# Fitting a nanobody to a helical TPR surface

A surface that mixes greasy and charged side chains poses a chemical problem: a binder must cover the hydrocarbon without stranding the charges. The target here is such a surface, on a MalT-like TPR region domain-containing protein from Bryopsida. All structures and binding effects below, however believable, are computed rather than measured.

Target sequence: MASLQASIEWCKEGNKDHELLLLLVKKQQAISLYDNNEVNSAKAKFEELLELERKEYGGSSVIIAETLKYLGDVHVALKDKTQAAKHYSRALHILRKQLGPIDKTVKQFEQYIKQLNL

Starting nanobody: QVQLVESGGGLVQAGGSLRLSCAASGNISNIVDMGWYRQTPGSQRELVATISGTDGTFAGNTNYVDSVKGRFTISGDNAKNTVYLQMSSLKPEDTAVYYCNLIQGDGSRFRLYMYWGQGTQVTVSS

In silico complex, binder last:
Amino acid sequence: MASLQASIEWCKEGNKDHELLLLLVKKQQAISLYDNNEVNSAKAKFEELLELERKEYGGSSVIIAETLKYLGDVHVALKDKTQAAKHYSRALHILRKQLGPIDKTVKQFEQYIKQLNL
Amino acid sequence: QVQLVESGGGLVQAGGSLRLSCAASGNISNIVDMGWYRQTPGSQRELVATISGTDGTFAGNTNYVDSVKGRFTISGDNAKNTVYLQMSSLKPEDTAVYYCNLIQGDGSRFRLYMYWGQGTQVTVSS
Repeated sequence: MASLQASIEWCKEGNKDHELLLLLVKKQQAISLYDNNEVNSAKAKFEELLELERKEYGGSSVIIAETLKYLGDVHVALKDKTQAAKHYSRALHILRKQLGPIDKTVKQFEQYIKQLNL
Repeated sequence: QVQLVESGGGLVQAGGSLRLSCAASGNISNIVDMGWYRQTPGSQRELVATISGTDGTFAGNTNYVDSVKGRFTISGDNAKNTVYLQMSSLKPEDTAVYYCNLIQGDGSRFRLYMYWGQGTQVTVSS
């Protein structure tokens, strides 16, 4: 409780810190919707989050690849293999560009996609 | 849990150099990348430079915004969980608060966690 109150008051002191907290809250909300099998609501939240993350971090941050991975997962749950593959491909492109093709995170994500048999 | 502490900012004449440091501490395990953003009042944070953490080291891929290529160099010291930004040929437009950024993963699932430092001011006078 005290650490949450201190975080709230700290965020009130600047637009940048408020923007960062908003992104963290929206990410947790979207993941929670997905984990609770509210797939269409999660889709909408991840789409909103993606636009906000692009604005805040630019299109090159690996954090955007995580959001694209979740959009892929959402479309797998919706049985939309074409859109799932599209989102995963975009996430992988960002990861390869930013981290390099032999990076462990890139290889782990390649394996994750492969195991989905899209 | 994860704390990032920047140092090395200050006032410098145009054409001068500074070296920023960012030391990460806490629950550091699977670093994906680490780097620097900068921000002026009223603007969004701009990515400046990143270095990827290959196999838990800072020996991976580097990326720079075009405006700093050839002038700034990012490097790391994995024994100290520290990254450095060597800034050379500084210009007044490099004046900003510089923020350290760390992204780490959970290892077996693709989940990413982002952390920020408090920032260090760099001021380049003409």

Numbering runs sequentially along each chain, not by an antibody scheme. Each mutant is built on, and compared with, the best design so far, called the working design. Substitutions are always in the binder.

## 1. S52L/I103N

What does S52L/I103N do to the interaction with the target? It is predicted to loosen it greatly, leaving no reliable pose.

In the starting binder, S52 in CDR2 rests against target L99 and hydrogen-bonds to its backbone, while I103 in CDR3 lies on target V62. Leucine cannot make that bond, and asparagine offers a polar amide to a greasy neighbor. Either could be responsible.

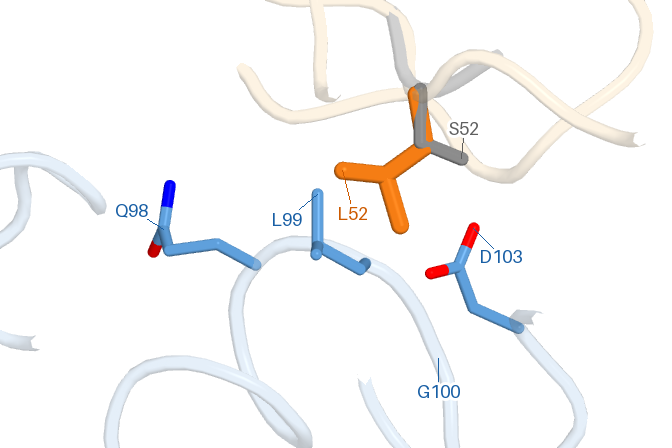
S52L, overlaid on the earlier pose near target Q98, L99 and G100, with the old side chain gray, the new one orange and target residues blue. Only one of the repeated predictions is pictured each time, with dashes for its possible hydrogen bonds; some don't hold up in repeat predictions, and the text doesn't count them.

## 2. T54S/F110Y

Does T54S/F110Y reduce affinity? Yes, predicted affinity falls sharply, and the mutant has no dependable pose.

Binder T54 in CDR2 only grazes target D103, whereas F110 in CDR3 sits against target K69 and F109. Tyrosine's added hydroxyl may lack room or a partner there, though T54S cannot be excluded.

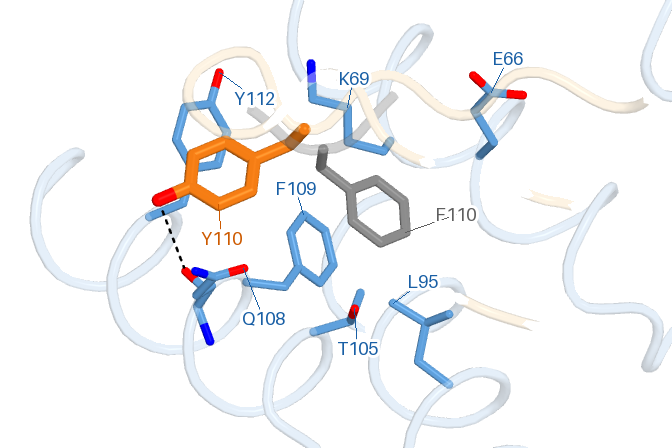
F110Y near target K69, L95 and F109.

## 3. D55S/F110L

Does D55S/F110L compromise recognition? No, modelled recognition improves, and this becomes the working design.

Leucine at 110 keeps the contacts with target K69 and F109 and adds A65, E66 and L95, suggesting that a branched side chain settles between the helices better than a flat ring. The gain comes despite two lost salt bridges: binder D55 in CDR2 to target K104, and binder R111 to target E66. S55 makes no lasting contact.

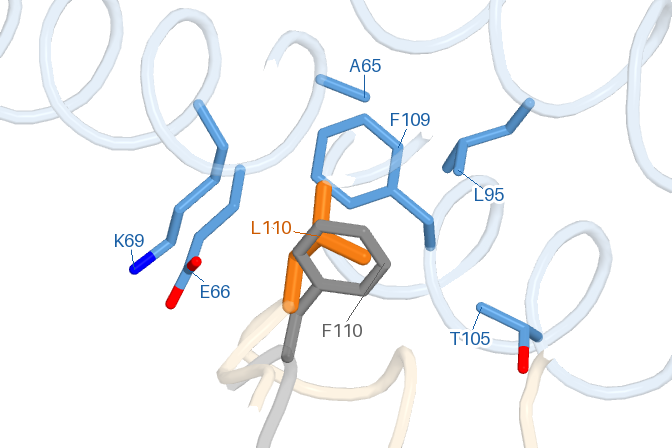
F110L among target A65, E66, K69, L95 and F109.

## 4. T54Y/I103W

Is binding worse or better with T54Y/I103W? Worse, by prediction.

Binder Y54 reaches target L99 and G100, but W103 touches only target I63, where isoleucine covers both V62 and I63. The pose shifts. Binder N30 gains hydrogen bonds to target T105 and Q108, while S52 and N61 leave target L99 and N63 loses its bond to the Q98 backbone. The larger rings may displace an existing fit.

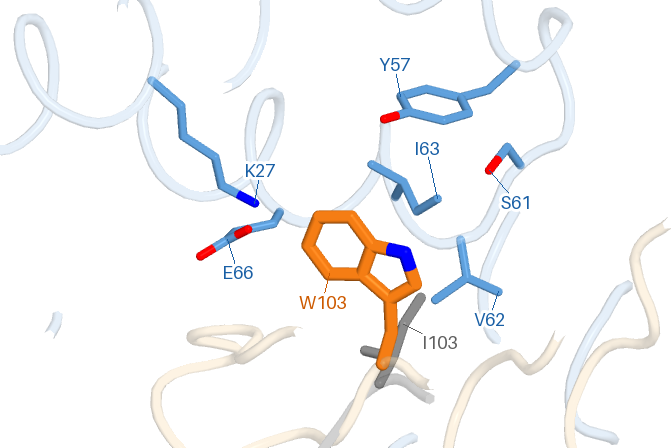
I103W beside target V62 and I63.

## 5. T50H/R111D

Does T50H/R111D outperform the working design? No, its predicted binding is far weaker.

Position 50 in CDR2 merely brushes target Q98 with either residue. In CDR3, D111 keeps arginine's hydrogen bond to target Y70 and pairs with target K69, but brings negative charge close to target E66. The pose shifts, and repulsion plausibly outweighs the new salt bridge.

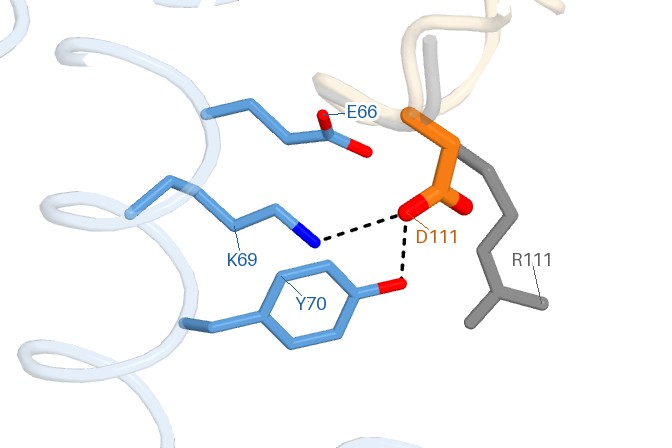
R111D near target E66, K69 and Y70.

## 6. D33S/L110F

What does D33S/L110F do to the interaction? The model has it loosening.

Binder D33 in CDR1 skims target V62 and L99; serine skims only L99. The restored F110 trades target A65 for T105, and binder L112 loses a backbone hydrogen bond to target K27. Alongside mutant 3, this suggests that leucine suits 110 better, although neither comparison isolates it.

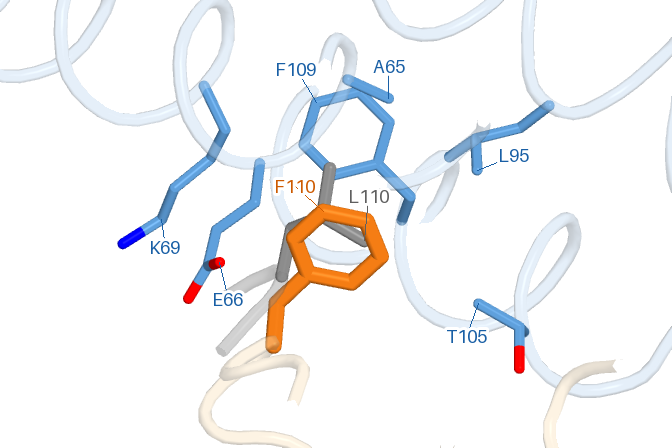
L110F near target A65, L95, T105 and F109.

## 7. G107I/R109A

Does G107I/R109A reduce affinity? Yes, computed affinity drops steeply, with no trustworthy pose.

Both CDR3 residues bind through their backbones in the working design, G107 to target Q108 and F109, and R109 to target K69. Replacing glycine with β-branched isoleucine could restrict the loop shape these bonds need, while alanine removes a long, charged side chain.

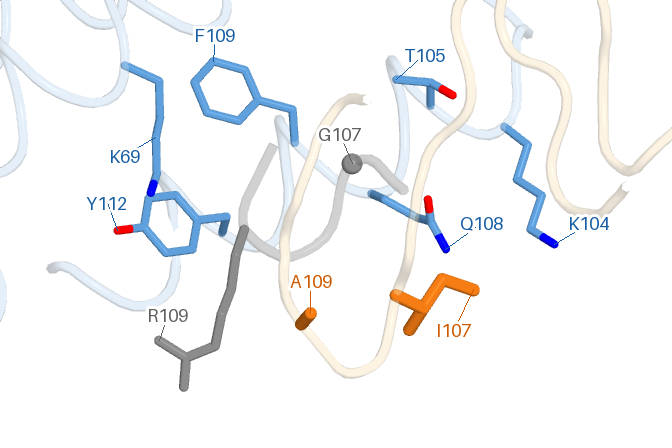
G107I/R109A overlaid on the earlier pose, near target K69, Q108 and F109.

## 8. N30Y/G107F

Does N30Y/G107F compromise recognition? Yes, severely in the prediction, which finds no convincing pose.

Binder N30 in CDR1 hardly meets target K104, so it has little contact to lose. A ring at 107 may disturb the backbone bonds to target Q108 and F109, but the added bulk at 30 could also interfere.

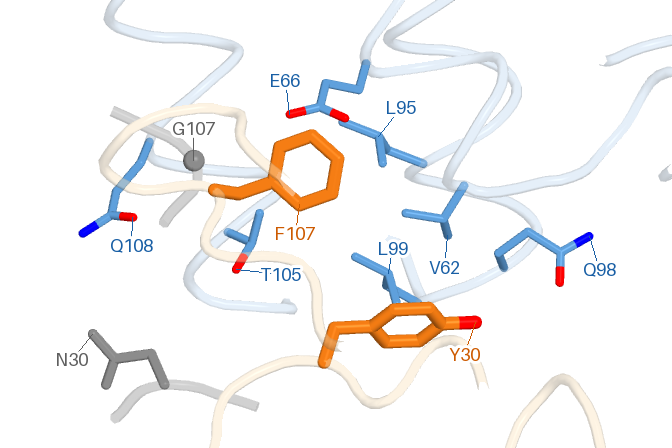
N30Y/G107F, with target V62, L99, T105 and Q108.

## 9. S52A/L112F

Is binding worse or better with S52A/L112F? It is predicted to be better, and both substitutions join the working design.

Alanine at 52 stays against target L99, so a hydroxyl seems dispensable. In CDR3, F112 keeps leucine's contacts with target V62 and E66, including the backbone bond to E66. It loses the bond to target K27 but extends to L95, T105 and F109. Broader coverage of this largely nonpolar patch probably helps, though the pair is tested together. Binder N61 also gains contact with target Q98.

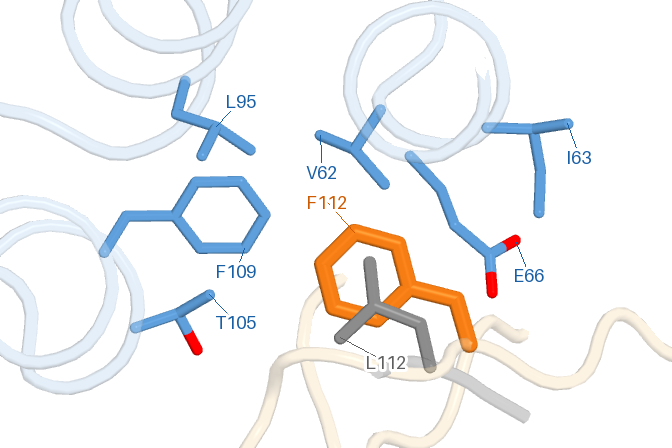
L112F among target V62, E66, L95, T105 and F109.

## 10. S108G/R109W

Does S108G/R109W outperform the working design? No, it is expected to bind much less well.

Binder R109 now lies along target K104, T105 and Q108 and hydrogen-bonds to T105, despite the like charge of K104. Tryptophan gives this up for target F109 and Y112. Binder L110 moves from target Y112 toward K69 and L95, and binder F112 leaves target F109, so the ring may be displacing its neighbors. Glycine loses the faint contact of S108 with target Q108.

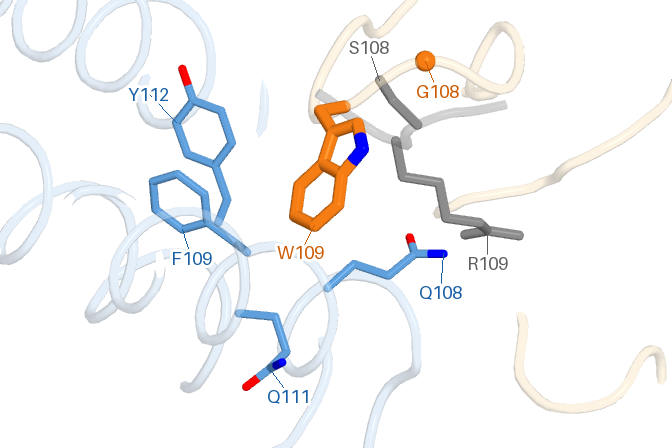
S108G/R109W near target Q108, F109 and Y112, with the old binder overlaid on the new pose.

## 11. G107K/Y113I

What does G107K/Y113I do to the interaction? Nothing notable; it holds in the model, and the working design stays.

Both CDR3 positions are peripheral in this pose. G107 now only grazes target Q108, and lysine makes no stable contact. Y113 has none to lose, and isoleucine just brushes target S3 and S7. Binder Y37 gains a bond to the target Y57 backbone. Glycine at 107 is evidently not essential in this background.

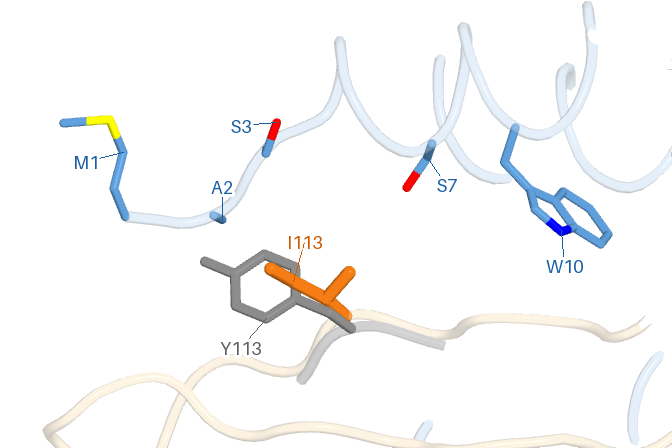
Y113I near target S3, S7 and W10.

## 12. S108P/Y115M

Does S108P/Y115M reduce affinity? Yes, predicted affinity decreases greatly.

Binder Y115 in CDR3 rests on target W10, an aromatic contact that methionine does not replace. P108 still skims target Q108 but may constrain the loop. Binder R109 also leaves target K104, and N61 stops resting on target Q98.

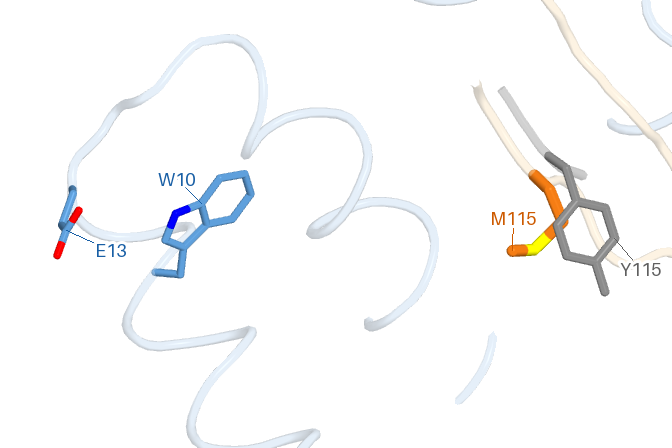
Y115M near target W10 and E13.

## 13. D33K/F112L

Does D33K/F112L compromise recognition? Yes, modelled recognition suffers badly, and no reliable pose emerges.

Leucine removes the ring that spans target V62, L95 and F109. Yet earlier designs dock with L112, so the reversion seems an incomplete explanation. Reversing the charge at binder position 33, which now lies against target L99, may contribute.

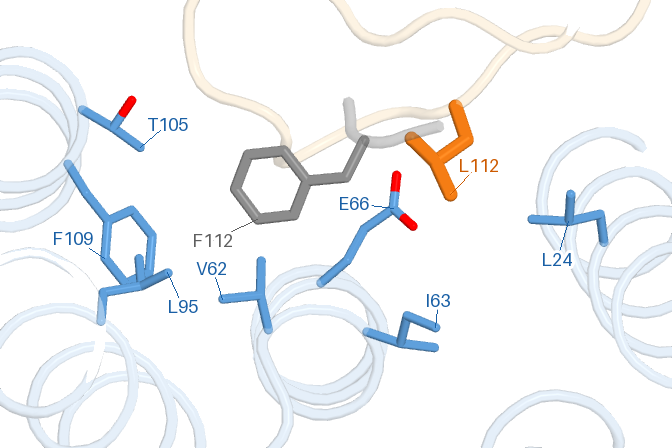
F112L among target V62, L95, T105 and F109.

## 14. D33F/R109P

Is binding worse or better with D33F/R109P? Far worse, as computed.

Binder F33 keeps target L99 and adds V62, but P109 touches only target Y112, forfeiting arginine's contacts and its hydrogen bond to T105. Binder L110 leaves target Y112, and binder F112 loses target L95 and F109. The new CDR1 contact apparently cannot repay the disruption of CDR3.

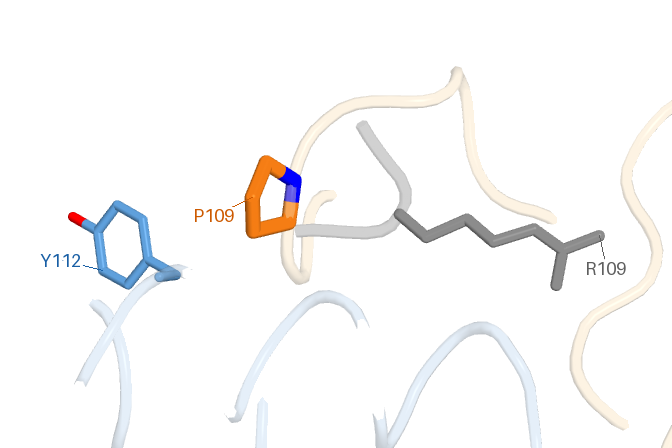
R109P beside target Y112, with the old binder overlaid on the new pose.

## 15. S108T/R109W

Does S108T/R109W outperform the working design? No, predicted binding falls far short.

Binder W109 contacts target K69, Q108, F109 and Y112 and hydrogen-bonds to Q108, while T108 has no lasting contact. However, arginine's bond to target T105 disappears, framework N61 and N63 lose their bonds to the target Q98 backbone, and binder Y37 leaves target Y57. Tryptophan fares poorly with two different neighbors, which points to position 109, although both mutants also replace S108.

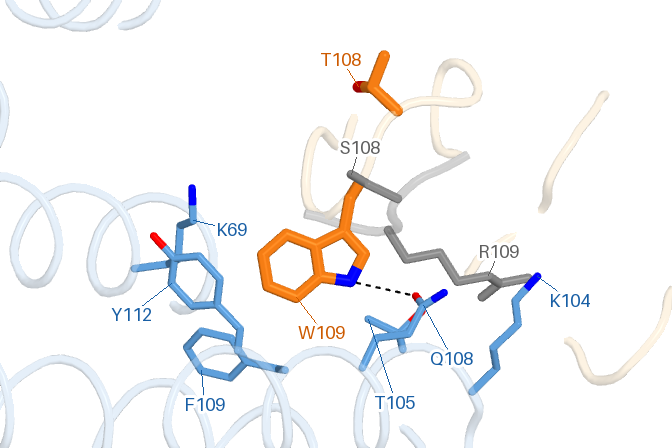
S108T/R109W near target K69, Q108, F109 and Y112.

## What this target wants

The best design is mutant 9, carrying S52A/D55S/F110L/L112F. It has a confidently modelled interface and is predicted to bind far better than the start.

Final nanobody: QVQLVESGGGLVQAGGSLRLSCAASGNISNIVDMGWYRQTPGSQRELVATIAGTSGTFAGNTNYVDSVKGRFTISGDNAKNTVYLQMSSLKPEDTAVYYCNLIQGDGSRLRFYMYWGQGTQVTVSS

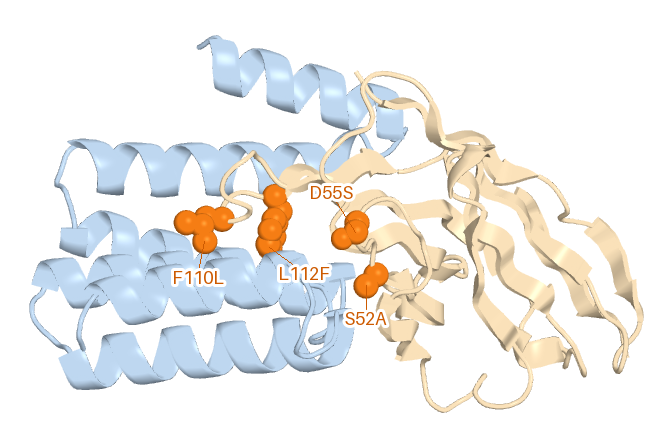
The final complex, with the target pale blue, the binder pale orange and side chains that differ from the start as orange spheres.

The predictions favor a fitted, hydrophobic CDR3: isoleucine at 103 on target V62 and I63, leucine at 110 on target F109 and Y112, phenylalanine at 112 across target V62, L95 and F109, and tyrosine at 115 on target W10. They also favor two binder arginines, R109 along target T105 and Q108, and R111 meeting target E66 and Y70.

Around target K97 to G100, the preferred arrangement is a small residue at binder position 52, aspartate at 33, and framework N61 and N63 bonding to the target backbone. Binder M114 and W116, untested here, rest on target Y57. The salt bridge from position 55 appears expendable, and 113 seems tolerant.

Since substitutions come in pairs, individual preferences remain inferences. The predictions argue against negative charge near target E66, added bulk at binder positions 52 and 103, a ring at 110, and replacing S108 or R109, even when the replacement makes new contacts.